# Fitting an antibody to a Pedobacter thiol:disulfide interchange protein

How does an antibody grip a surface that is greasy in some places and polar in others? This site on a Pedobacter thiol:disulfide interchange protein mixes exposed hydrophobic side chains with open backbone and charged residues. Covering the first sheds water favorably, but burying the others costs energy unless they find partners.

The target sequence: MHAKTSGIRFIANMLPVAIKQAKASKKYIFVDAYADWCGPCKLLKSSTFADLQVSTFFNSHFVNVAIDMEKGGGIALAEDWDIQAYPTLLILDSTGKVVFRSVGFLRPKELLEFGRQGLNR

The starting antibody Fv: VH: EVQLQQSGPELVKPGASVKISCKASGYTFTKFDMNWMKQSPEKSLEWIGEINPDSGKTTDNQKFKAKATLTVDKSSSTAYMQLKSLTSEDSAVYYCARLDLAYWGQGTSVTVSS VL: DIVLTQSPASLAVSLGQRATISCRASESFVGKDADWVQWYQQKPGQPPKVLIYAVSKLESGVPARFSGSGSGTDFSLNIHPVEEDDIAMYFCQQWYKYTLTFGGGTKLEIK

The predicted pose of the binder on its target:
């Protein structure tokens, strides 16, 4: 009964799970491509991803997944997506194809605009 | 309003230890890592380390690993830094600062004299 | 380890003119970390105050006469026009993997 979901709800590292859910719900996928040492990535988690308007919008419109690009399956994904810097924010269609990306930290208004633009792809 | 309130100045003898506190208010303490910085008299800034207040996990500057220990008390929203085996080279102003480095404590002066 | 070299160490500028402070990183971490340089103002007896984050983004409440630019290893802070209130120390700072580093500082004075 404890509501602890102030913030974007992320699937951790499991892109195949995110794709399966996105296909079932006909939603786009939002990807937080990060590394655990990345300060701006930690700041996104603490600030932008916790914003109420951001979390409401992303939780309703996307399947959200956060992937450590330097661990496990994230290593191969970093190569496949040509990740050049952290954070990289991606929007995938329900088949897992990248349709939109942004490199670097975004504040809540910027991330909302990114998400809105991604839905038009 | 985000505030970081540090404990008061310390005057100590060589070889002693001090524990500096940094009490956070105006935000959810466990959501932001806490950083510690040293500013020596010539005004250079050095990063000591950071602590994740939710897990207690630290990332330390190797230079300070033997000198400084970072801890938190979640129940009081307070971060601590203990400095041990003090020498005159440890005389400085020490700051806590939130992860985004936009909110800093007021500083704690530590003076080590014989 | 990254070394941030600020220049000049001291700068005297007439009111209304432009001050430019340089920050050079000893190496670039291109492809692993989006460029992140912060600029701080510090007045005597006070903690540093952030002016610019993420190279060029203005912190809330900071006057538009402050601006940041750069990429790779070369970054700068510009103040135009310089006002009396701008007398302070200025620092750059960068995240590099698990570490934070600060530049040595630049003292700005009005001549």
């Amino acid at each position: 009964m404890h509501a602890k979901t102030s913030g974007i709800r992320f699937i951790a590292n499991m892109l195949p799970v995110a794709i399966k859910q996105a296909k079932a719900s006909k939603k786009y996928i939002f990807v937080d491509a990060y590394a655990d040492w990345c300060g701006p990535c930690k700041l996104l988690k603490s600030s932008t991803f916790a914003d109420l308007q951001v979390s409401t919008f992303f939780n309703s419109h996307f399947v959200n997944v956060a992937i450590d690009m330097e661990k496990g399956g994230g290593i191969a994904l970093a190569e496949d997506w040509d990740i050049q810097a952290y954070p990289t924010l991606l929007i995938l269609d329900s088949t897992g194809k990248v349709v939109f990306r942004s490199v670097g930290f975004l504040r809540p208004k910027e991330l909302l605009e990114f998400g809105r633009q991604g839905l038009n792809r | 309003e985000v505030q970081l309130q540090q404990s008061g100045p310390e005057l100590v003898k060589p070889g002693a230890s001090v524990k500096i506190s940094c009490k956070a208010s105006g935000y959810t303490f466990t959501k932001f890592d806490m950083n510690w910085m040293k500013q020596s008299p010539e005004k250079s800034l050095e990063w000591i380390g950071e602590i994740n207040p939710d897990s207690g996990k630290t990332t330390d500057n190797q230079k300070f690993k033997a000198k400084a220990t970072l801890t938190v008390d979640k129940s009081s929203s307070t971060a601590y830094m203990q400095l041990k085996s003090l020498t005159s080279e440890d005389s400085a102003v020490y700051y806590c600062a939130r992860l985004d480095l936009a909110y800093w404590g007021q500083g704690t002066s530590v003076t080590v004299s014989s | 380890d990254i070394v941030l070299t600020q220049s000049p160490a001291s700068l005297a500028v007439s009111l209304g003119q432009r001050a430019t402070i340089s920050c050079r990183a000893s190496e670039s971490f291109v492809g692993k970390d989006a460029d992140w340089v912060q600029w701080y103002q510090q007045k005597p007896g006070q903690p540093p105050k952030v002016l610019i984050y993420a190279v060029s983004k203005l912190e809330s409440g900071v006057p538009a006469r402050f601006s940041g630019s750069g990429s790779g290893t070369d970054f700068s802070l510009n103040i135009h026009p310089v006002e009396e209130d701008d007398i302070a120390m200025y620092f750059c700072q960068q995240w590099y993997k698990y570490t934070l580093t600060f530049g040595g500082g630049t003292k700005l004075e009005i001549k």

All structures and binding outcomes here come from computation, not measurement. Numbering runs sequentially along each chain. Antibody residues carry VH or VL, and unprefixed residues belong to the target. Each design is compared with the template, the best design so far, and its substitutions carry forward only if it improves on it.

## VH D100N and VL K97V

Does binding go down with VH D100N and VL K97V? Yes, it is predicted to fall. In the template, VH D100 lies against L43 and VL K97 against W37. The variant cannot be placed reliably on the target, so contacts cannot explain the loss.

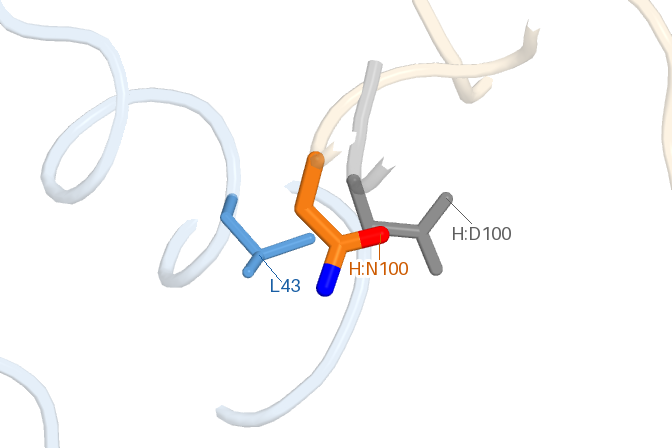
VH D100N near L43, with the old side chain gray, the new one orange and target residues blue. The close-ups each come from a single predicted structure, whose polar contacts are dashed; the description keeps to bonds found in a majority of the models.

## VL D33S and Y98F

How do VL D33S and Y98F alter the interaction? They enhance it in the model, giving a new template. Both positions still touch W37, and VL F98 rests against D36 where the tyrosine made a hydrogen bond. Less polarity around the tryptophan may help, though either change could be responsible.

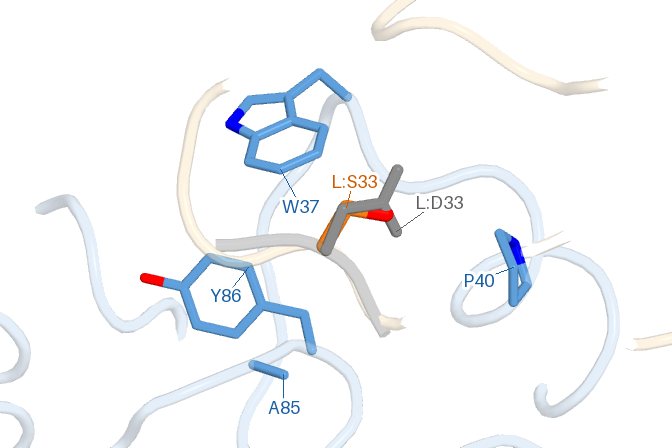
VL D33S with W37, P40, A85 and Y86.

## VL W95I

Does VL W95I make a stronger binder, a weaker one, or neither? A weaker one is predicted. Tryptophan covers G39 and P40, while isoleucine reaches only G39, and several contacts shift elsewhere. A broad ring probably suits this spot, where glycine leaves the backbone exposed.

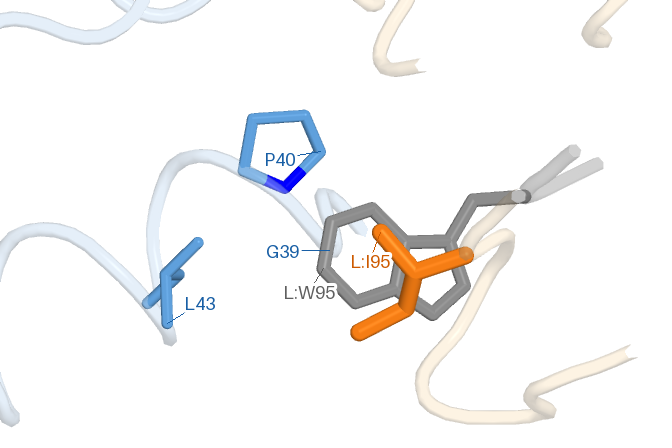
VL W95I with G39, P40 and L43.

## VH K31S and VL A34V

Is binding reduced by VH K31S and VL A34V? No, predicted binding rises, and both join the template. VH S31 keeps the backbone hydrogen bond to S46. VL V34 keeps its backbone pairing with Y86 and adds contact with P40 and G104. That extra nonpolar packing is a plausible, though not isolated, source of the gain.

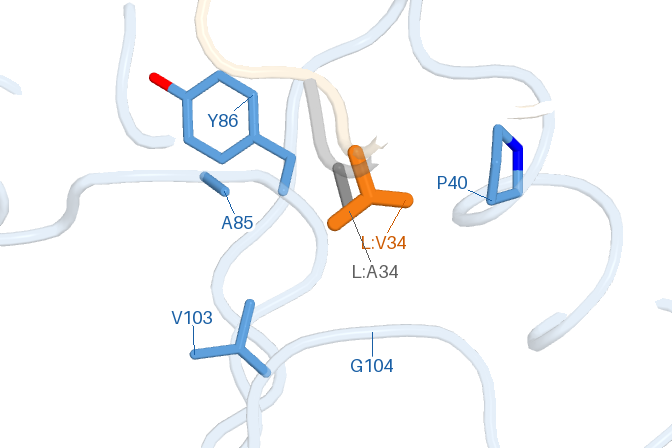
VL A34V with P40, Y86 and G104.

## VH S31L, D33T, D100N and VL Y53V

What do VH S31L, D33T and D100N do together with VL Y53V? They sharply diminish the modelled interaction. VH T33 loses the salt bridge to K42, and VL V53 only grazes R107, to which the tyrosine hydrogen-bonded. The other two positions keep their contacts. New bonds from VL L58 and E59 to R107 apparently cannot compensate.

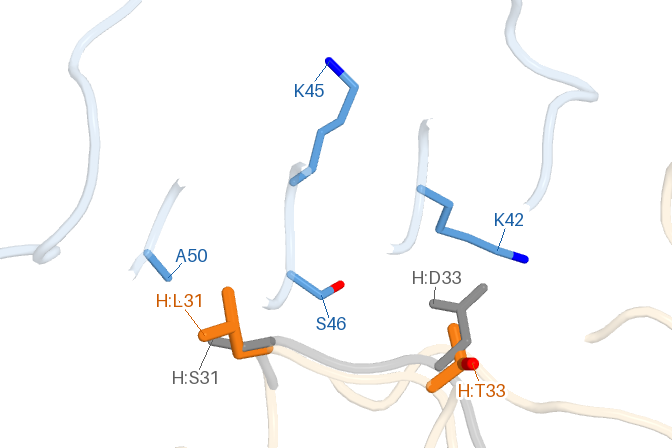
VH S31L and D33T near K42 and S46.

## VH L99D

Stronger, weaker or unchanged with VH L99D? Much weaker, the prediction says, and no dependable binding arrangement emerges. Leucine sits against K42 and L43. Despite the nearby lysine, a short, charged side chain may be costly to bury here.

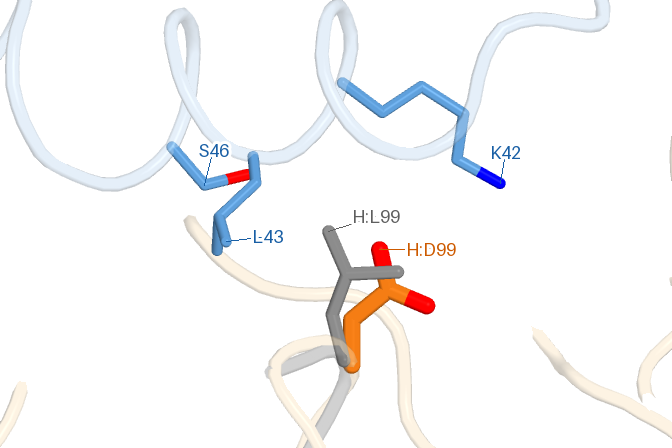
VH L99D laid onto the earlier design's pose, with K42, L43 and S46.

## VH L101Y and VL F29L, V34A, F98Y

Does binding drop with VH L101Y plus VL F29L, V34A and F98Y? Yes, computed binding drops. VL L29 no longer reaches W37, and VL A34 gives up P40 and G104. VL Y98 keeps the phenylalanine's contacts, while VH 101 stays clear of the target. Thinner hydrophobic coverage could explain the decline.

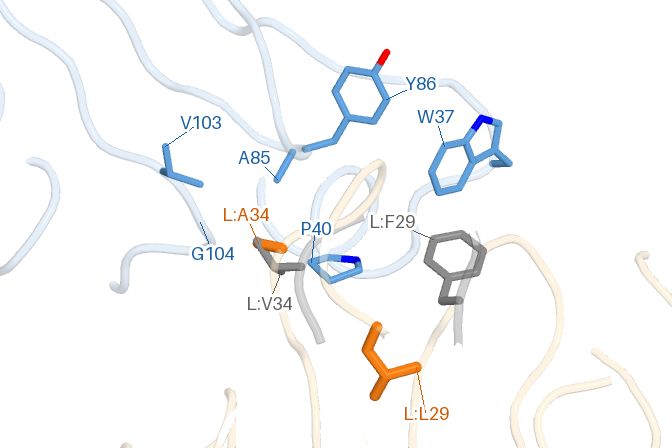
VL V34A and F29L with W37, P40 and G104.

## VH D33Y, L99Q and VL K32R, D35Y

How does the interaction respond to VH D33Y and L99Q with VL K32R and D35Y? It is predicted to strengthen, and all four enter the template. VH Y33 trades the K42 salt bridge for packing against that lysine. VH Q99 lets go of K42, keeps L43 and hydrogen-bonds to S46. VL R32 retains the lysine's bond to the I83 backbone.

VL Y35 reaches V103 and G104, where aspartate had no lasting contact. Backbone pairing also shifts, with VL S33 bonding to Q84 and Y86, and VL Y35 to Y86. The loop may fit better overall, but no single substitution can claim the credit.

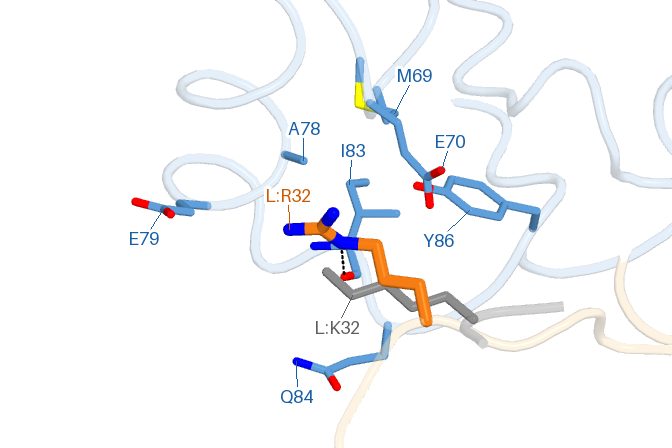
VL K32R with E79, I83, Q84 and Y86.

## VL A54V

Is VL A54V stronger, weaker or no different? Stronger by prediction, so it becomes the template. Alanine only brushes F105, whereas valine settles against it, probably filling a small hydrophobic gap. Nearby, VL K57 gains a hydrogen bond to the F105 backbone and VL Y53 meets E110.

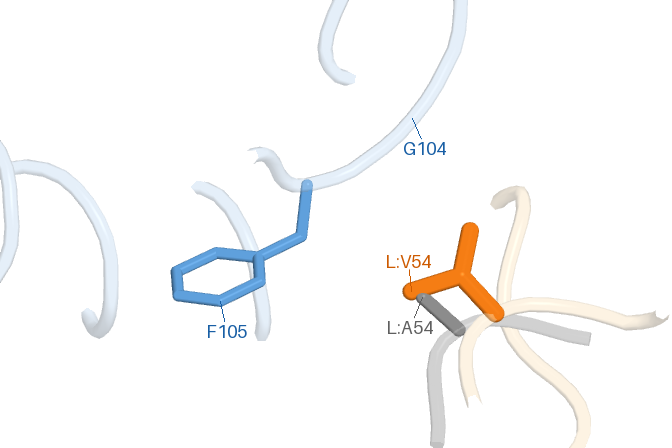
VL A54V with G104 and F105.

## VH S31T, D100I and VL W36M, W95Q

Do VH S31T and D100I with VL W36M and W95Q lower binding? Yes, predicted binding falls steeply, and the complex cannot be modelled with confidence. The two tryptophans together cover G39, P40, L43 and F105. Losing both is a reasonable suspect, though the VH changes may contribute.

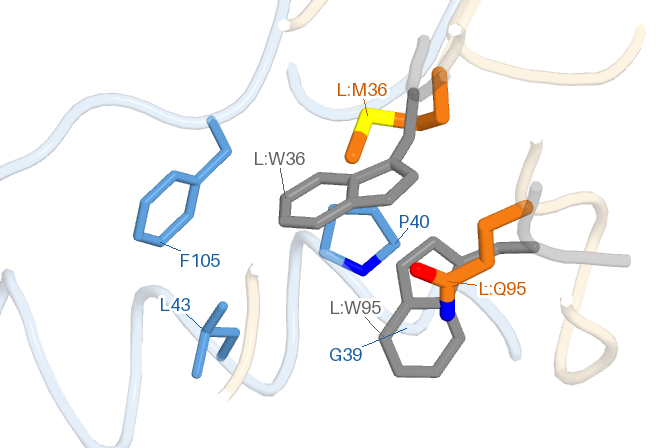
VL W36M and W95Q with G39, P40, L43 and F105.

## VH S31D and Q99I

What effect do VH S31D and Q99I have on the interaction? It is greatly diminished in the model. VH D31 makes a backbone hydrogen bond to S46, but VH I99 loses glutamine's bond to that serine and only skims G39, K42 and L43. Isoleucine's branch near the backbone may fit poorly.

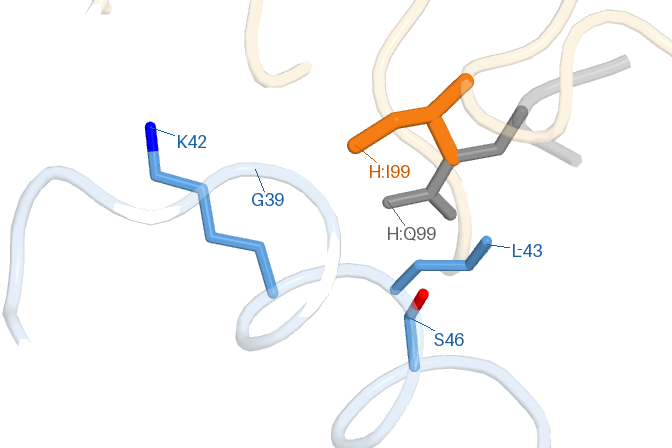
VH Q99I with G39, K42, L43 and S46.

## VH A102E and VL W36M

Where do VH A102E and VL W36M fall: stronger, weaker or level? The predicted binder is far weaker. VL M36 keeps P40 and F105 but misses L43, and VL Y35 slips off G104. VH E102 comes just within reach of R107 without a salt bridge, so the added charge may go unpaid.

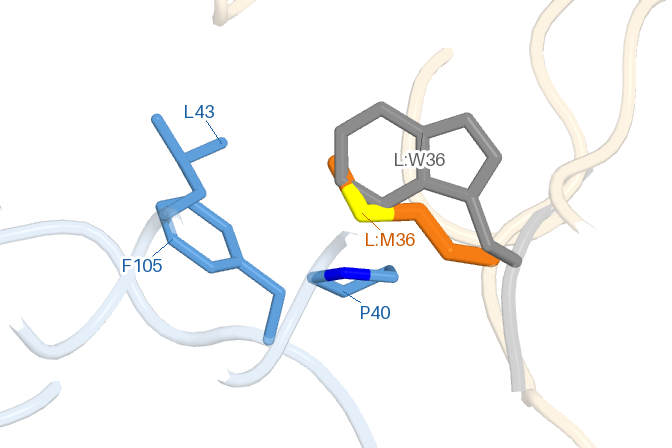
VL W36M with P40, L43 and F105.

## VH Q99V

Does binding decline with VH Q99V? Yes, the computed decline is large, and the model finds no convincing placement. Valine cannot supply glutamine's hydrogen bond to S46. Since leucine also serves in earlier templates, reach and shape probably matter as well as polarity.

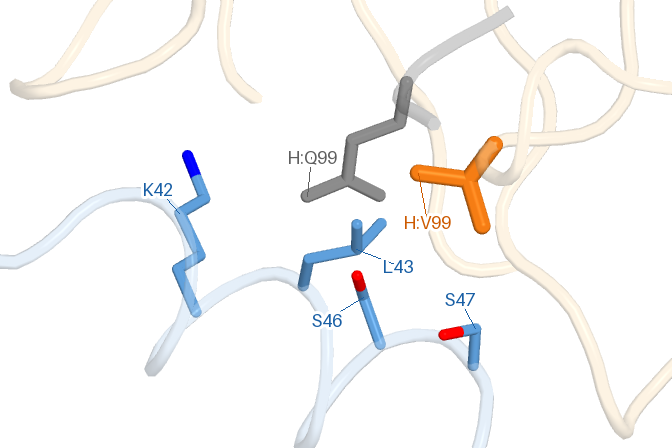
VH Q99V with K42, L43 and S46.

## VH Y33N and VL R32W

How do VH Y33N and VL R32W change the interaction? They are predicted to weaken it greatly. VH N33 falls away from K42. In this template, VL R32 forms a salt bridge with E79 and bonds to the I83 backbone. Tryptophan loses both, and its packing against A78, I83 and Y86 seems a poor exchange.

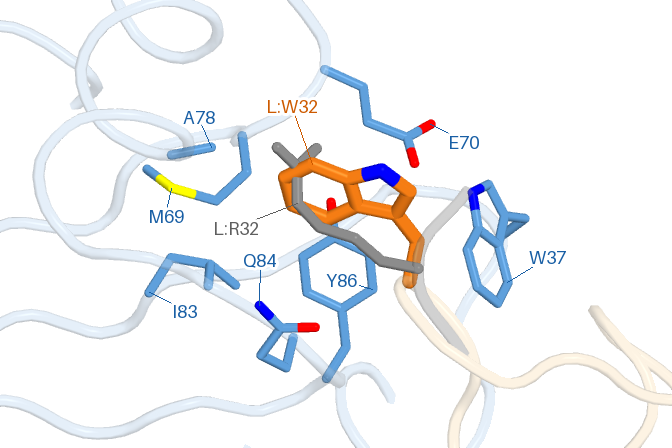
VL R32W with A78, I83, Q84 and Y86.

## VH S31N, F32R, Y33T and D100N

Do VH S31N, F32R, Y33T and D100N make a stronger, weaker or equal binder? A far weaker one is expected. VH R32 loses phenylalanine's snug fit against L43 and S47, VH N100 loosens from L43, and VH N31 and T33 make no lasting contact. Much of the heavy chain's hold on this helix appears to go.

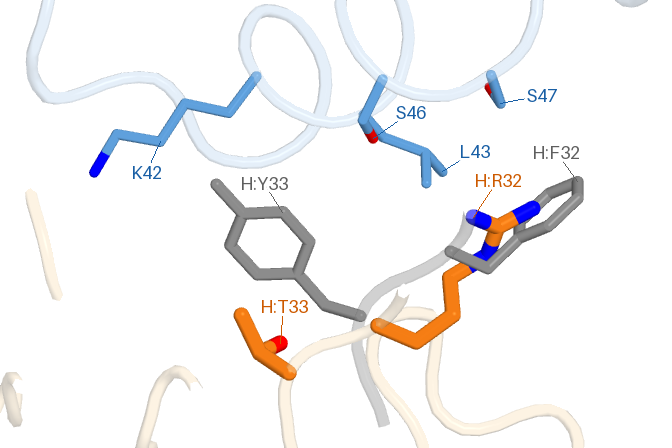
VH F32R and Y33T with K42, L43, S46 and S47.

## VL S33V and W36F

Is binding lower with VL S33V and W36F? Yes, much lower in the prediction. VL V33 keeps the backbone pairing and adds contact with A85. VL F36, like methionine before it, holds P40 and F105 but misses L43. This suggests that tryptophan's size matters, although valine's effect is not separated out.

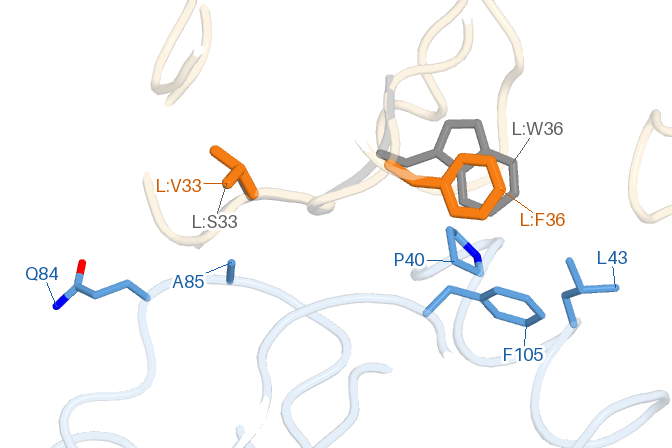
VL S33V and W36F with P40, L43, A85 and F105.

## VH Y33R and VL V34L

What do VH Y33R and VL V34L do to the interaction? The modelled interaction is much diminished. VL L34 keeps valine's contacts with W37, C38 and P40 and adds Y86. VH R33, however, puts a positive charge beside K42, and the salt bridge from VH E50 to that lysine disappears. Repulsion is a likely cause.

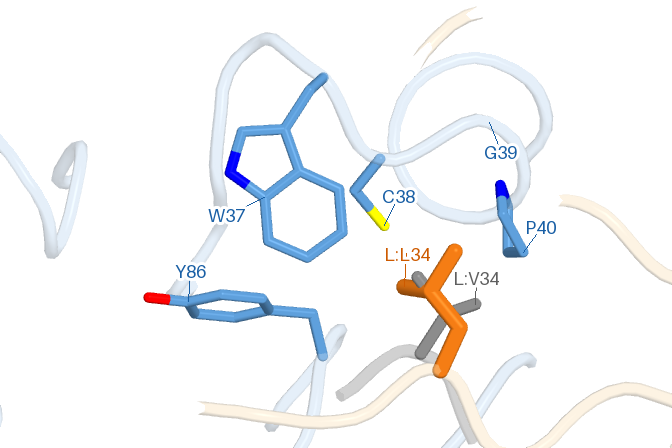
VL V34L with W37, C38, P40 and Y86.

## What this target wants from a binder

The best design is the template reached with VL A54V, predicted to bind far better than the start. It carries VH K31S, D33Y and L99Q, and VL K32R, D33S, A34V, D35Y, A54V and Y98F.

Its sequence: VH: EVQLQQSGPELVKPGASVKISCKASGYTFTSFYMNWMKQSPEKSLEWIGEINPDSGKTTDNQKFKAKATLTVDKSSSTAYMQLKSLTSEDSAVYYCARQDLAYWGQGTSVTVSS VL: DIVLTQSPASLAVSLGQRATISCRASESFVGRSVYWVQWYQQKPGQPPKVLIYVVSKLESGVPARFSGSGSGTDFSLNIHPVEEDDIAMYFCQQWYKFTLTFGGGTKLEIK

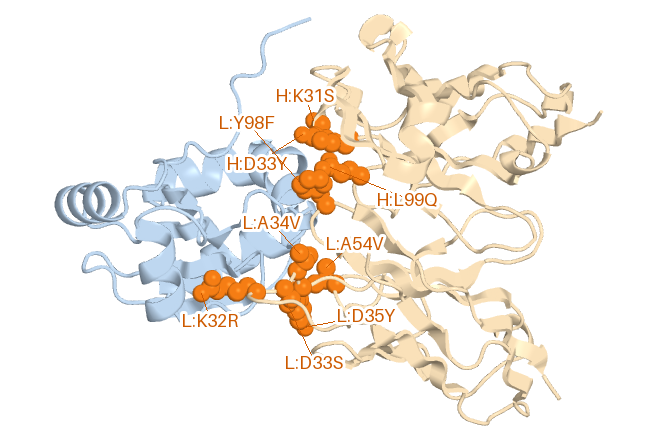
The final complex, with the target pale blue, the binder pale orange and side chains that differ from the start as orange spheres.

The predictions favor broad rings over G39, P40, L43 and F105, supplied by VL W36, VL W95 and VH F32. Valines at VL 34 and 54 fill in beside P40 and F105, and VL F98 lies against W37. VH 99 favors an uncharged side chain with some reach, such as glutamine, which touches L43 and bonds to S46.

Around this core, the favored design pairs the backbone of VL S33 with Q84 and Y86, and that of VL Y35 with Y86. Opposite charges meet at the rim: VH E50 with K42, and VL R32, K57 and E59 with E79, E110 and R107 respectively.

The predictions argue against shrinking either tryptophan, placing aspartate or a beta-branched residue at VH 99, and bringing positive charge near K42. Single substitutions support the preferences at VL 54, VL 95 and VH 99, while the rest are inferred from combined changes and modelled contacts.